Side-chain swaps in a nanobody against a DUF2958 protein

The target is a DUF2958 domain-containing protein from Sphingomonadales: MMNIRREVEARLKGFPLYSQEKLADPIVHCKLFHAYGSATWYLTEFDGQDIAFGYVTGMVADEWGYVAISELEALRIAKTIPRIECDVHFRPIIFSKLRIQEGF

The starting nanobody, numbered sequentially rather than by an antibody scheme: QVQLVESGGGLVQPGGSLRLSCAASGSNFKYRAMGWYRQAPGKQRELVAHIITERSIKYADSVKGRFTISRDNAKNTVYLQMNSLKPEDTAVYYCNERRFPGGPSLLNPNEPSESWGQGTQVTVSS

Predicted starting complex, target first:
Amino acid sequence: MMNIRREVEARLKGFPLYSQEKLADPIVHCKLFHAYGSATWYLTEFDGQDIAFGYVTGMVADEWGYVAISELEALRIAKTIPRIECDVHFRPIIFSKLRIQEGF
Amino acid sequence: QVQLVESGGGLVQPGGSLRLSCAASGSNFKYRAMGWYRQAPGKQRELVAHIITERSIKYADSVKGRFTISRDNAKNTVYLQMNSLKPEDTAVYYCNERRFPGGPSLLNPNEPSESWGQGTQVTVSS
């Protein structure tokens, strides 16, 4: 069973909240996705405890926003199967190239 | 519906201090980014301080070193400690909150994503 918290911690180490806010083209380090839906989180920053920042697609609107990792971890099917998974093959990429790669 | 109530404003001499408080109603306060903004007469509202967590805080350059933002999630309250006040700090100070728009809570669109308080006047005058 994949642990998104450990992946987020590892992939976003050294990139605290606000750390990329002045960059026109921030680096995306982590991709989380809803395994049973369309929501996807392209994360650039993490506070080391619970709050990440990134670009969210596949929900009401595509937009930059904050997300609590604990909130994502709580999304379960049958109380055991996580709805949100980390793309373990995702490699760091600047946001402008990510848009082309993912088609959003 | 979330309501924000500011308090602690008033008249103070240059070099003085004030502590503003903003009490938020509702649930899930820890999932809301909080900020203090100010607006002087004839000027646009500007960010003063922003807090996401106690370790993720941002200040306007004009207040760095003088103002401190903090939050108490158990009391649903955010504070602004203002020291070494100057006449140019004179403004109406507004509390702002935004729920985390990138999280699953956006799947409930009936709740507003941003809320403002009514403001509290701070006047710094000799």

All structures and binding outcomes here are computed predictions, with no experimental measurement behind them.

1. P101I, in the binder's CDR3, is computed to be strongly favorable. Pro101 rests against target Glu63 and Gly65. Isoleucine keeps both contacts, reaches target Val56 and makes a backbone-to-backbone hydrogen bond with target Tyr66. Proline has no backbone NH and restricts the chain's shape, so the gain may come from freeing the backbone as well as from added hydrophobic packing. This mutant becomes the current lead.

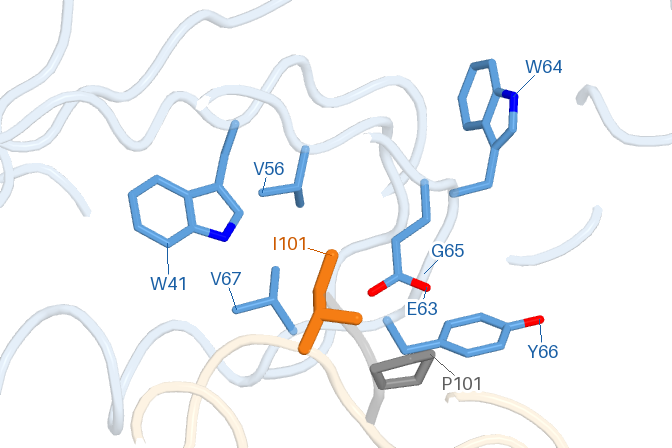
P101I, with the old side chain in gray, the new one in orange and target residues, including Val56, Glu63, Gly65 and Tyr66, in blue. Only one of the repeated predictions is pictured each time, with dashes for its possible hydrogen bonds; the text counts only contacts that most of the models share.

2. I51V+I52T+S113D is predicted to be highly deleterious and is dropped. In the lead's CDR2, Ile51 grazes target Tyr18, while Ile52 sits against target Leu17, Tyr18 and Tyr66. In CDR3, Ser113 hydrogen-bonds to target Glu63. The mutant cannot be placed reliably on the target. Threonine may be too polar for its patch, and aspartate may repel Glu63, but the swaps' effects cannot be separated.

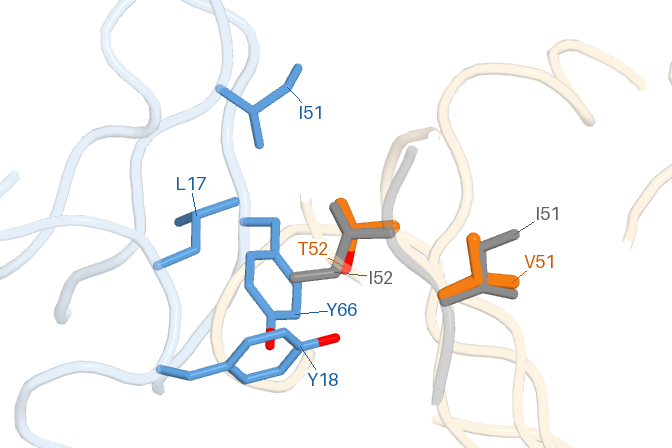
I52T and I51V, overlaid on the earlier design's pose beside target Leu17, Tyr18, Ile51 and Tyr66.

3. H50I, in CDR2, is expected to hurt, so histidine stays. His50 lies against target Tyr18 and Tyr66 and makes hydrogen bonds with Tyr18, whereas isoleucine only brushes Tyr18. Nearby, binder Ile52 loses target Leu17, and new contacts with target Ile51 and Trp64 do not appear to compensate. A ring that can both pack and hydrogen-bond probably suits these tyrosines better than a branched hydrocarbon.

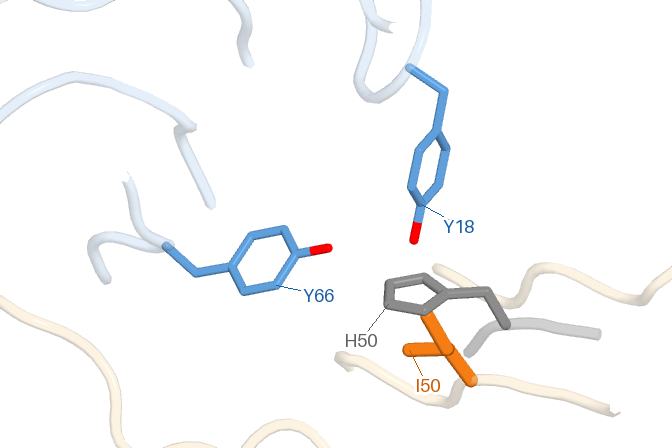
H50I beside target Tyr18 and Tyr66.

4. I52V+I57L+R99N is far inferior by the score and is set aside. The nanobody shifts on the target, and its residue 52 leaves the Leu17, Tyr18 and Tyr66 patch for a faint contact with target Trp64 and Gly65. Binder residue 57 loses its light touch on Tyr18, and binder His50 loses a hydrogen bond there. Residue 99, in CDR3, has no stable target contact before or after. No single swap can be blamed for the shift.

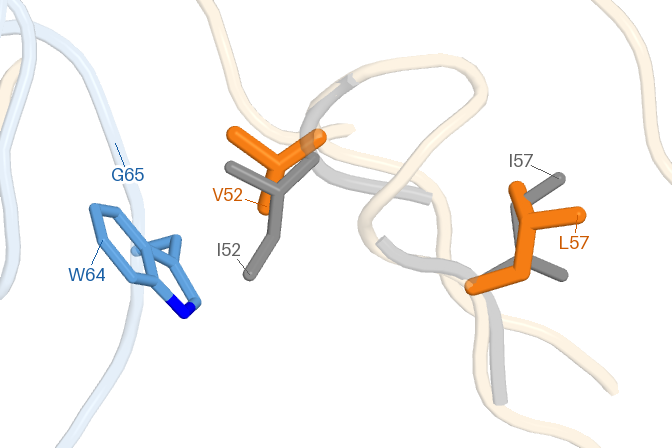
I52V and I57L near target Trp64 and Gly65, with the old binder overlaid on the new pose.

5. P109S, in CDR3, is predicted to be neutral, and the current lead stands. Pro109 touches target Val60, while serine finds no lasting partner. That small hydrophobic contact therefore seems dispensable.

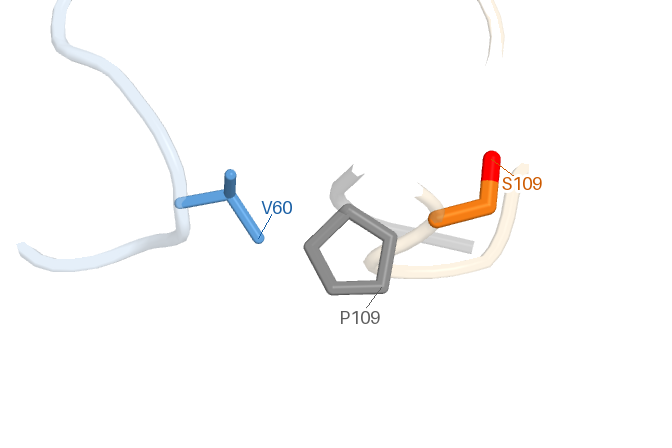
P109S beside target Val60.

6. P109E is about level with the lead by the score and is not adopted. Glutamate lies against target Val60 as proline does, presumably through its methylene groups. The added charge carries no evident cost or benefit.

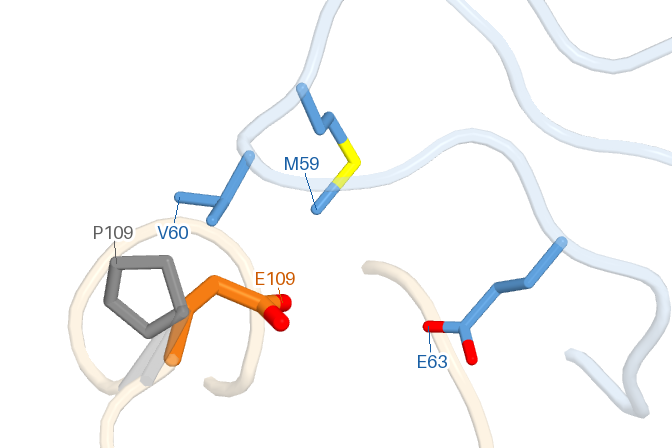
P109E with target Met59, Val60 and Glu63.

7. P109F is expected neither to help nor to hurt, so proline remains. Phenylalanine also meets target Val60, without profiting from its larger surface. With small polar, acidic and aromatic replacements all tolerated, binder position 109 looks peripheral to the interface.

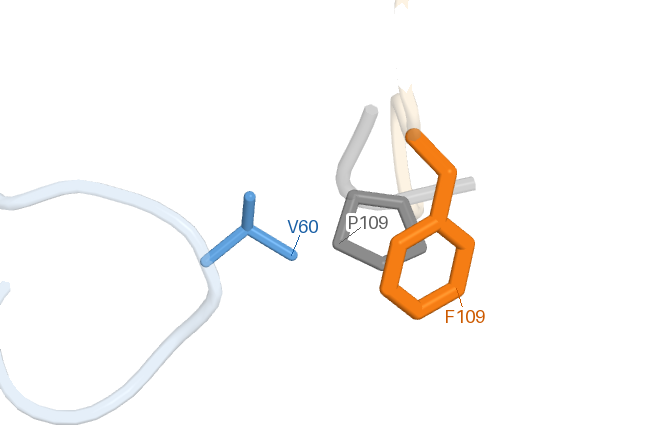
P109F beside target Val60.

8. T53I, in CDR2, is computed to be unfavorable and is discarded. Thr53 skims target Ile51, and isoleucine makes fuller contact with it. CDR3 changes too: Phe100 gains target Ala68 and Pro104 gains target Leu75, but Leu106 loses target Met59. These contacts do not clearly explain the result, and they show that more local packing need not improve a design.

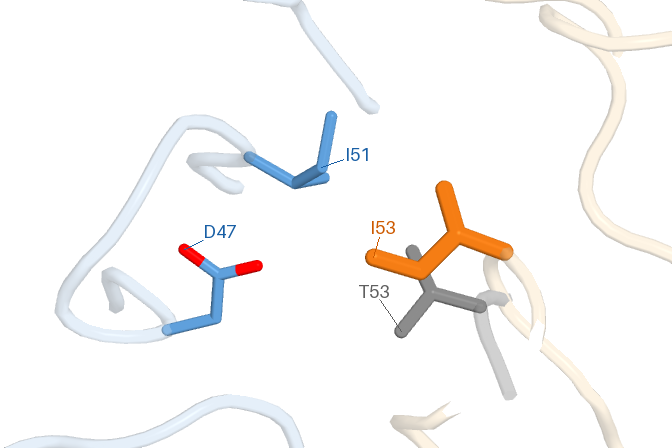
T53I with target Asp47 and Ile51.

9. K58V is expected to hurt badly, and the lead keeps its lysine. Lys58, in CDR2, lies along target Tyr18 and Glu21 and forms a salt bridge with Glu21. Short, uncharged valine retains only the Tyr18 contact. Losing the charge pair is the likely cause, despite extra packing by binder Ile52 and Ile101.

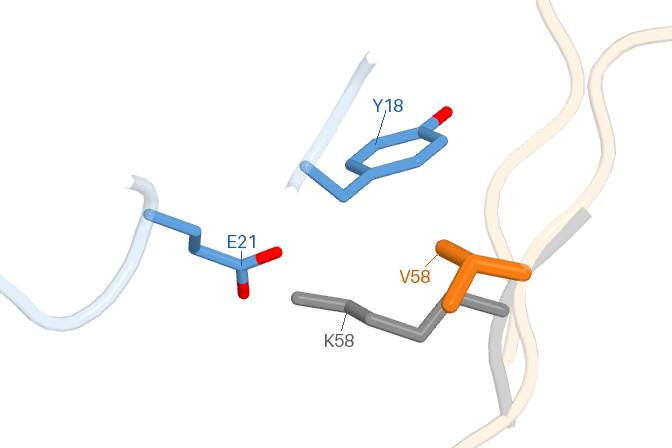
K58V with target Tyr18 and Glu21.

10. A33W, in CDR1, is computed to be very unfavorable and goes no further. Both alanine and tryptophan contact target Tyr66. With tryptophan present, however, binder His50 loses Tyr66, and binder Ile52 loses target Leu17 and Tyr18. The bulky indole plausibly wedges CDR2 away from a surface that a methyl group lets it reach.

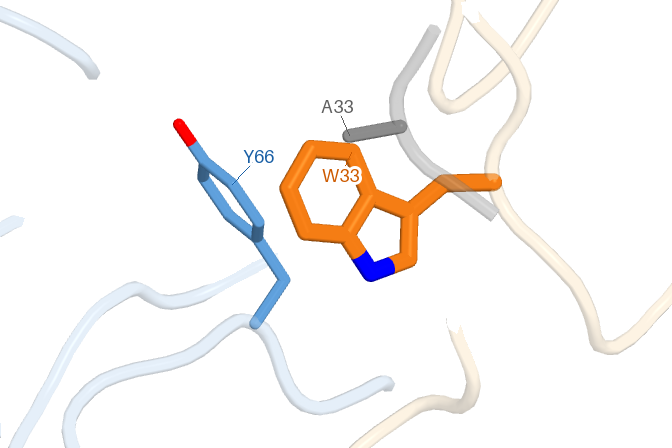
A33W beside target Tyr66.

11. S113P is predicted to be neutral, leaving the current lead in place. Proline gives up serine's hydrogen bond to target Glu63 and hardly reaches that residue, while binder Ile101 picks up target Trp41. Either the hydrogen bond is worth little or the new packing offsets its loss.

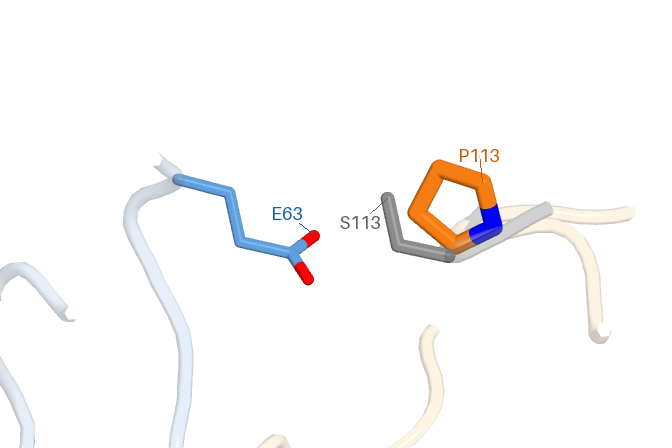
S113P beside target Glu63.

12. With I52H, the mutant is far inferior by the score and is not kept. Ile52 fits against target Leu17, Tyr18 and Tyr66, but the histidine version yields no trustworthy arrangement from which to read contacts. A wider, more polar ring may be a poor match for this largely hydrophobic patch.

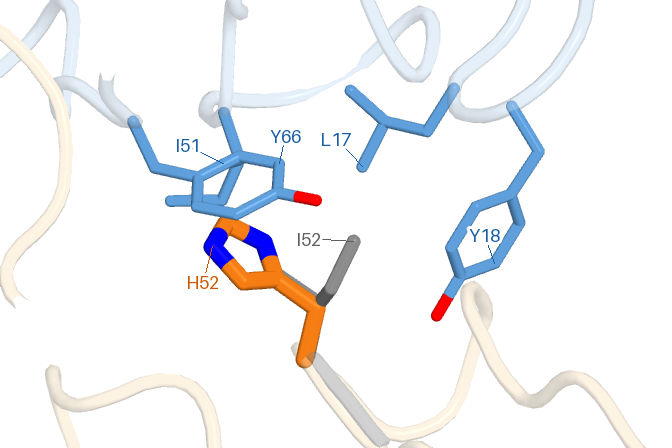
I52H, overlaid on the earlier design's pose beside target Leu17, Tyr18, Ile51 and Tyr66.

13. I101V is computed to make little difference, so the lead retains isoleucine. Valine preserves the packing against target Val56, Glu63 and Gly65 and the backbone pairing with Tyr66. It also adds a backbone hydrogen bond to target Trp41, without a clear net gain. Isoleucine's extra carbon thus seems unimportant, which fits a backbone contribution in the first mutant.

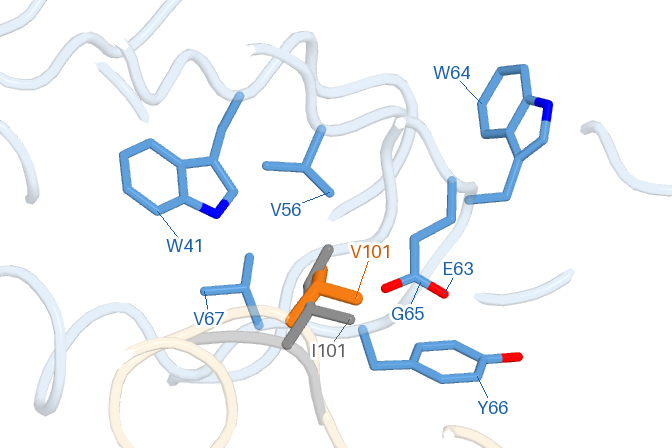
I101V among target residues including Trp41, Val56, Glu63, Gly65 and Tyr66.

14. I52V alone is predicted to be beneficial and becomes the current lead. Valine keeps target Leu17 and Tyr66 and trades Tyr18 for target Ile51. It is hydrophobic and beta-branched like isoleucine, and its smaller size may let CDR2 settle more comfortably. The same swap is part of mutant 4, so that setback probably stems from its companions or from the combination.

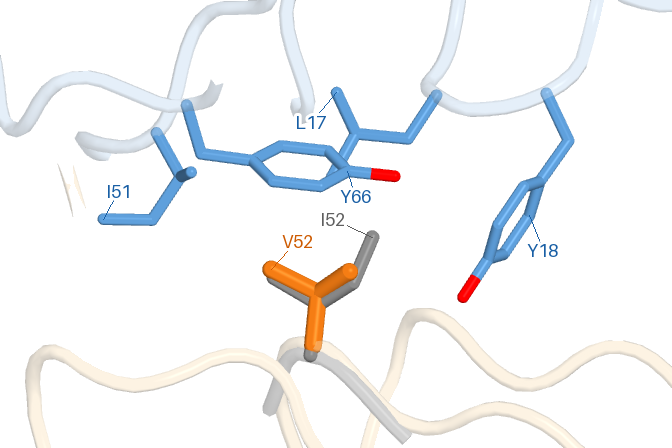
I52V with target Leu17, Tyr18, Ile51 and Tyr66.

15. Y31H+I101K+L107F is superior by the score, and all three swaps are carried forward. In CDR1, His31 keeps tyrosine's contacts with target Ala68 and Glu71 and adds a hydrogen bond to Glu71. In CDR3, Lys101 preserves the earlier packing and backbone pairing, and gains contact with target Met59, a backbone hydrogen bond to Trp41 and a salt bridge with Glu63. Its hydrocarbon stem and charged tip seem suited to this mixed surface. Binder Phe107 reaches target Leu75, whereas Leu107 has no consistent partner. Elsewhere, binder Asn28 gains a hydrogen bond to Glu71. Each swap could contribute, but none is tested alone.

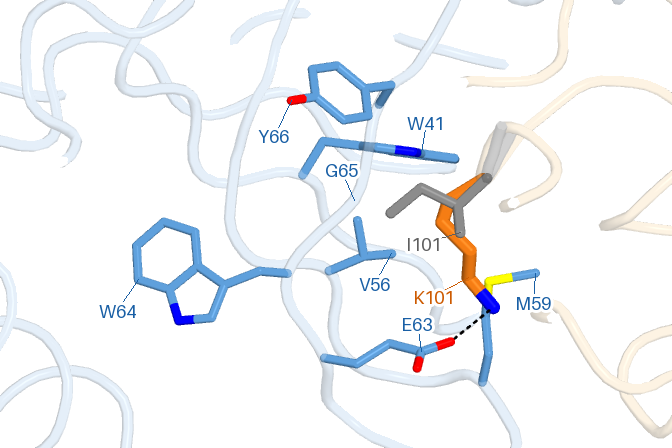
I101K among target residues including Trp41, Val56, Met59, Glu63 and Tyr66.

16. V52M is predicted to be severely deleterious, and valine stays. In the current lead, Val52 nestles against target Leu17 and Tyr66, but with methionine the nanobody has no dependable placement. Since methionine is also hydrophobic, its greater length or lack of branching is the more likely problem.

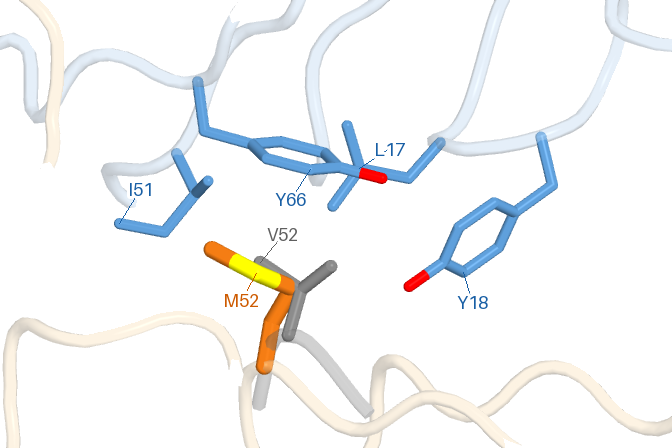
V52M with target Leu17, Tyr18, Ile51 and Tyr66.

The best design overall is mutant 15, which carries Y31H+I52V+P101K+L107F relative to the start. It is far superior to the starting nanobody by the score, and its interface is predicted with confidence.

Its sequence: QVQLVESGGGLVQPGGSLRLSCAASGSNFKHRAMGWYRQAPGKQRELVAHIVTERSIKYADSVKGRFTISRDNAKNTVYLQMNSLKPEDTAVYYCNERRFKGGPSLFNPNEPSESWGQGTQVTVSS

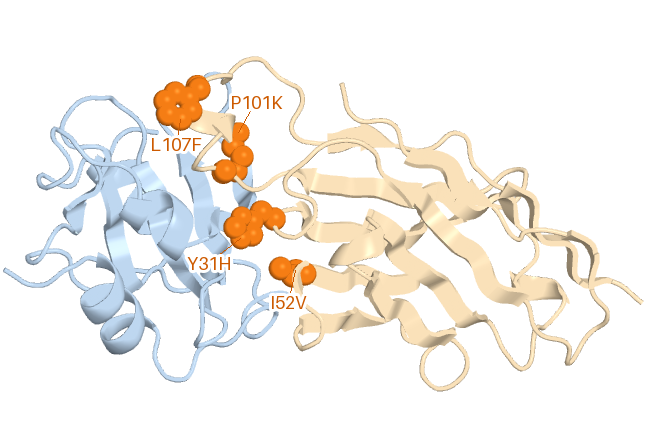
The final complex, with the target in pale blue, the binder in pale orange and the side chains that differ from the start as orange spheres.

Against this target, the predictions favor a close fit around its Leu17, Tyr18 and Tyr66. On the binder, that means a compact, branched hydrophobe at 52, preferably valine, a hydrogen-bonding histidine at 50 and a small residue at 33. They also favor lysine at 58, paired with target Glu21, and threonine over isoleucine at 53.

In CDR3, they favor a residue at 101 that pairs with the backbone of target Tyr66 and packs against Val56, as isoleucine, valine and lysine all do. Binder Phe100, never varied, covers target Ile51 and Tyr66 through Ala68. The best model also sets binder Arg98 and Lys101 against target Glu63, Asn28 and His31 against target Glu71, and Leu106 and Phe107 against target Leu75, though their individual worth is unknown. Binder position 109 appears tolerant, and 113 accepts proline. The predictions argue against proline at 101, bulk at 33, longer or more polar side chains at 52, and hydrocarbon replacements for the polar contacts at 50 and 58.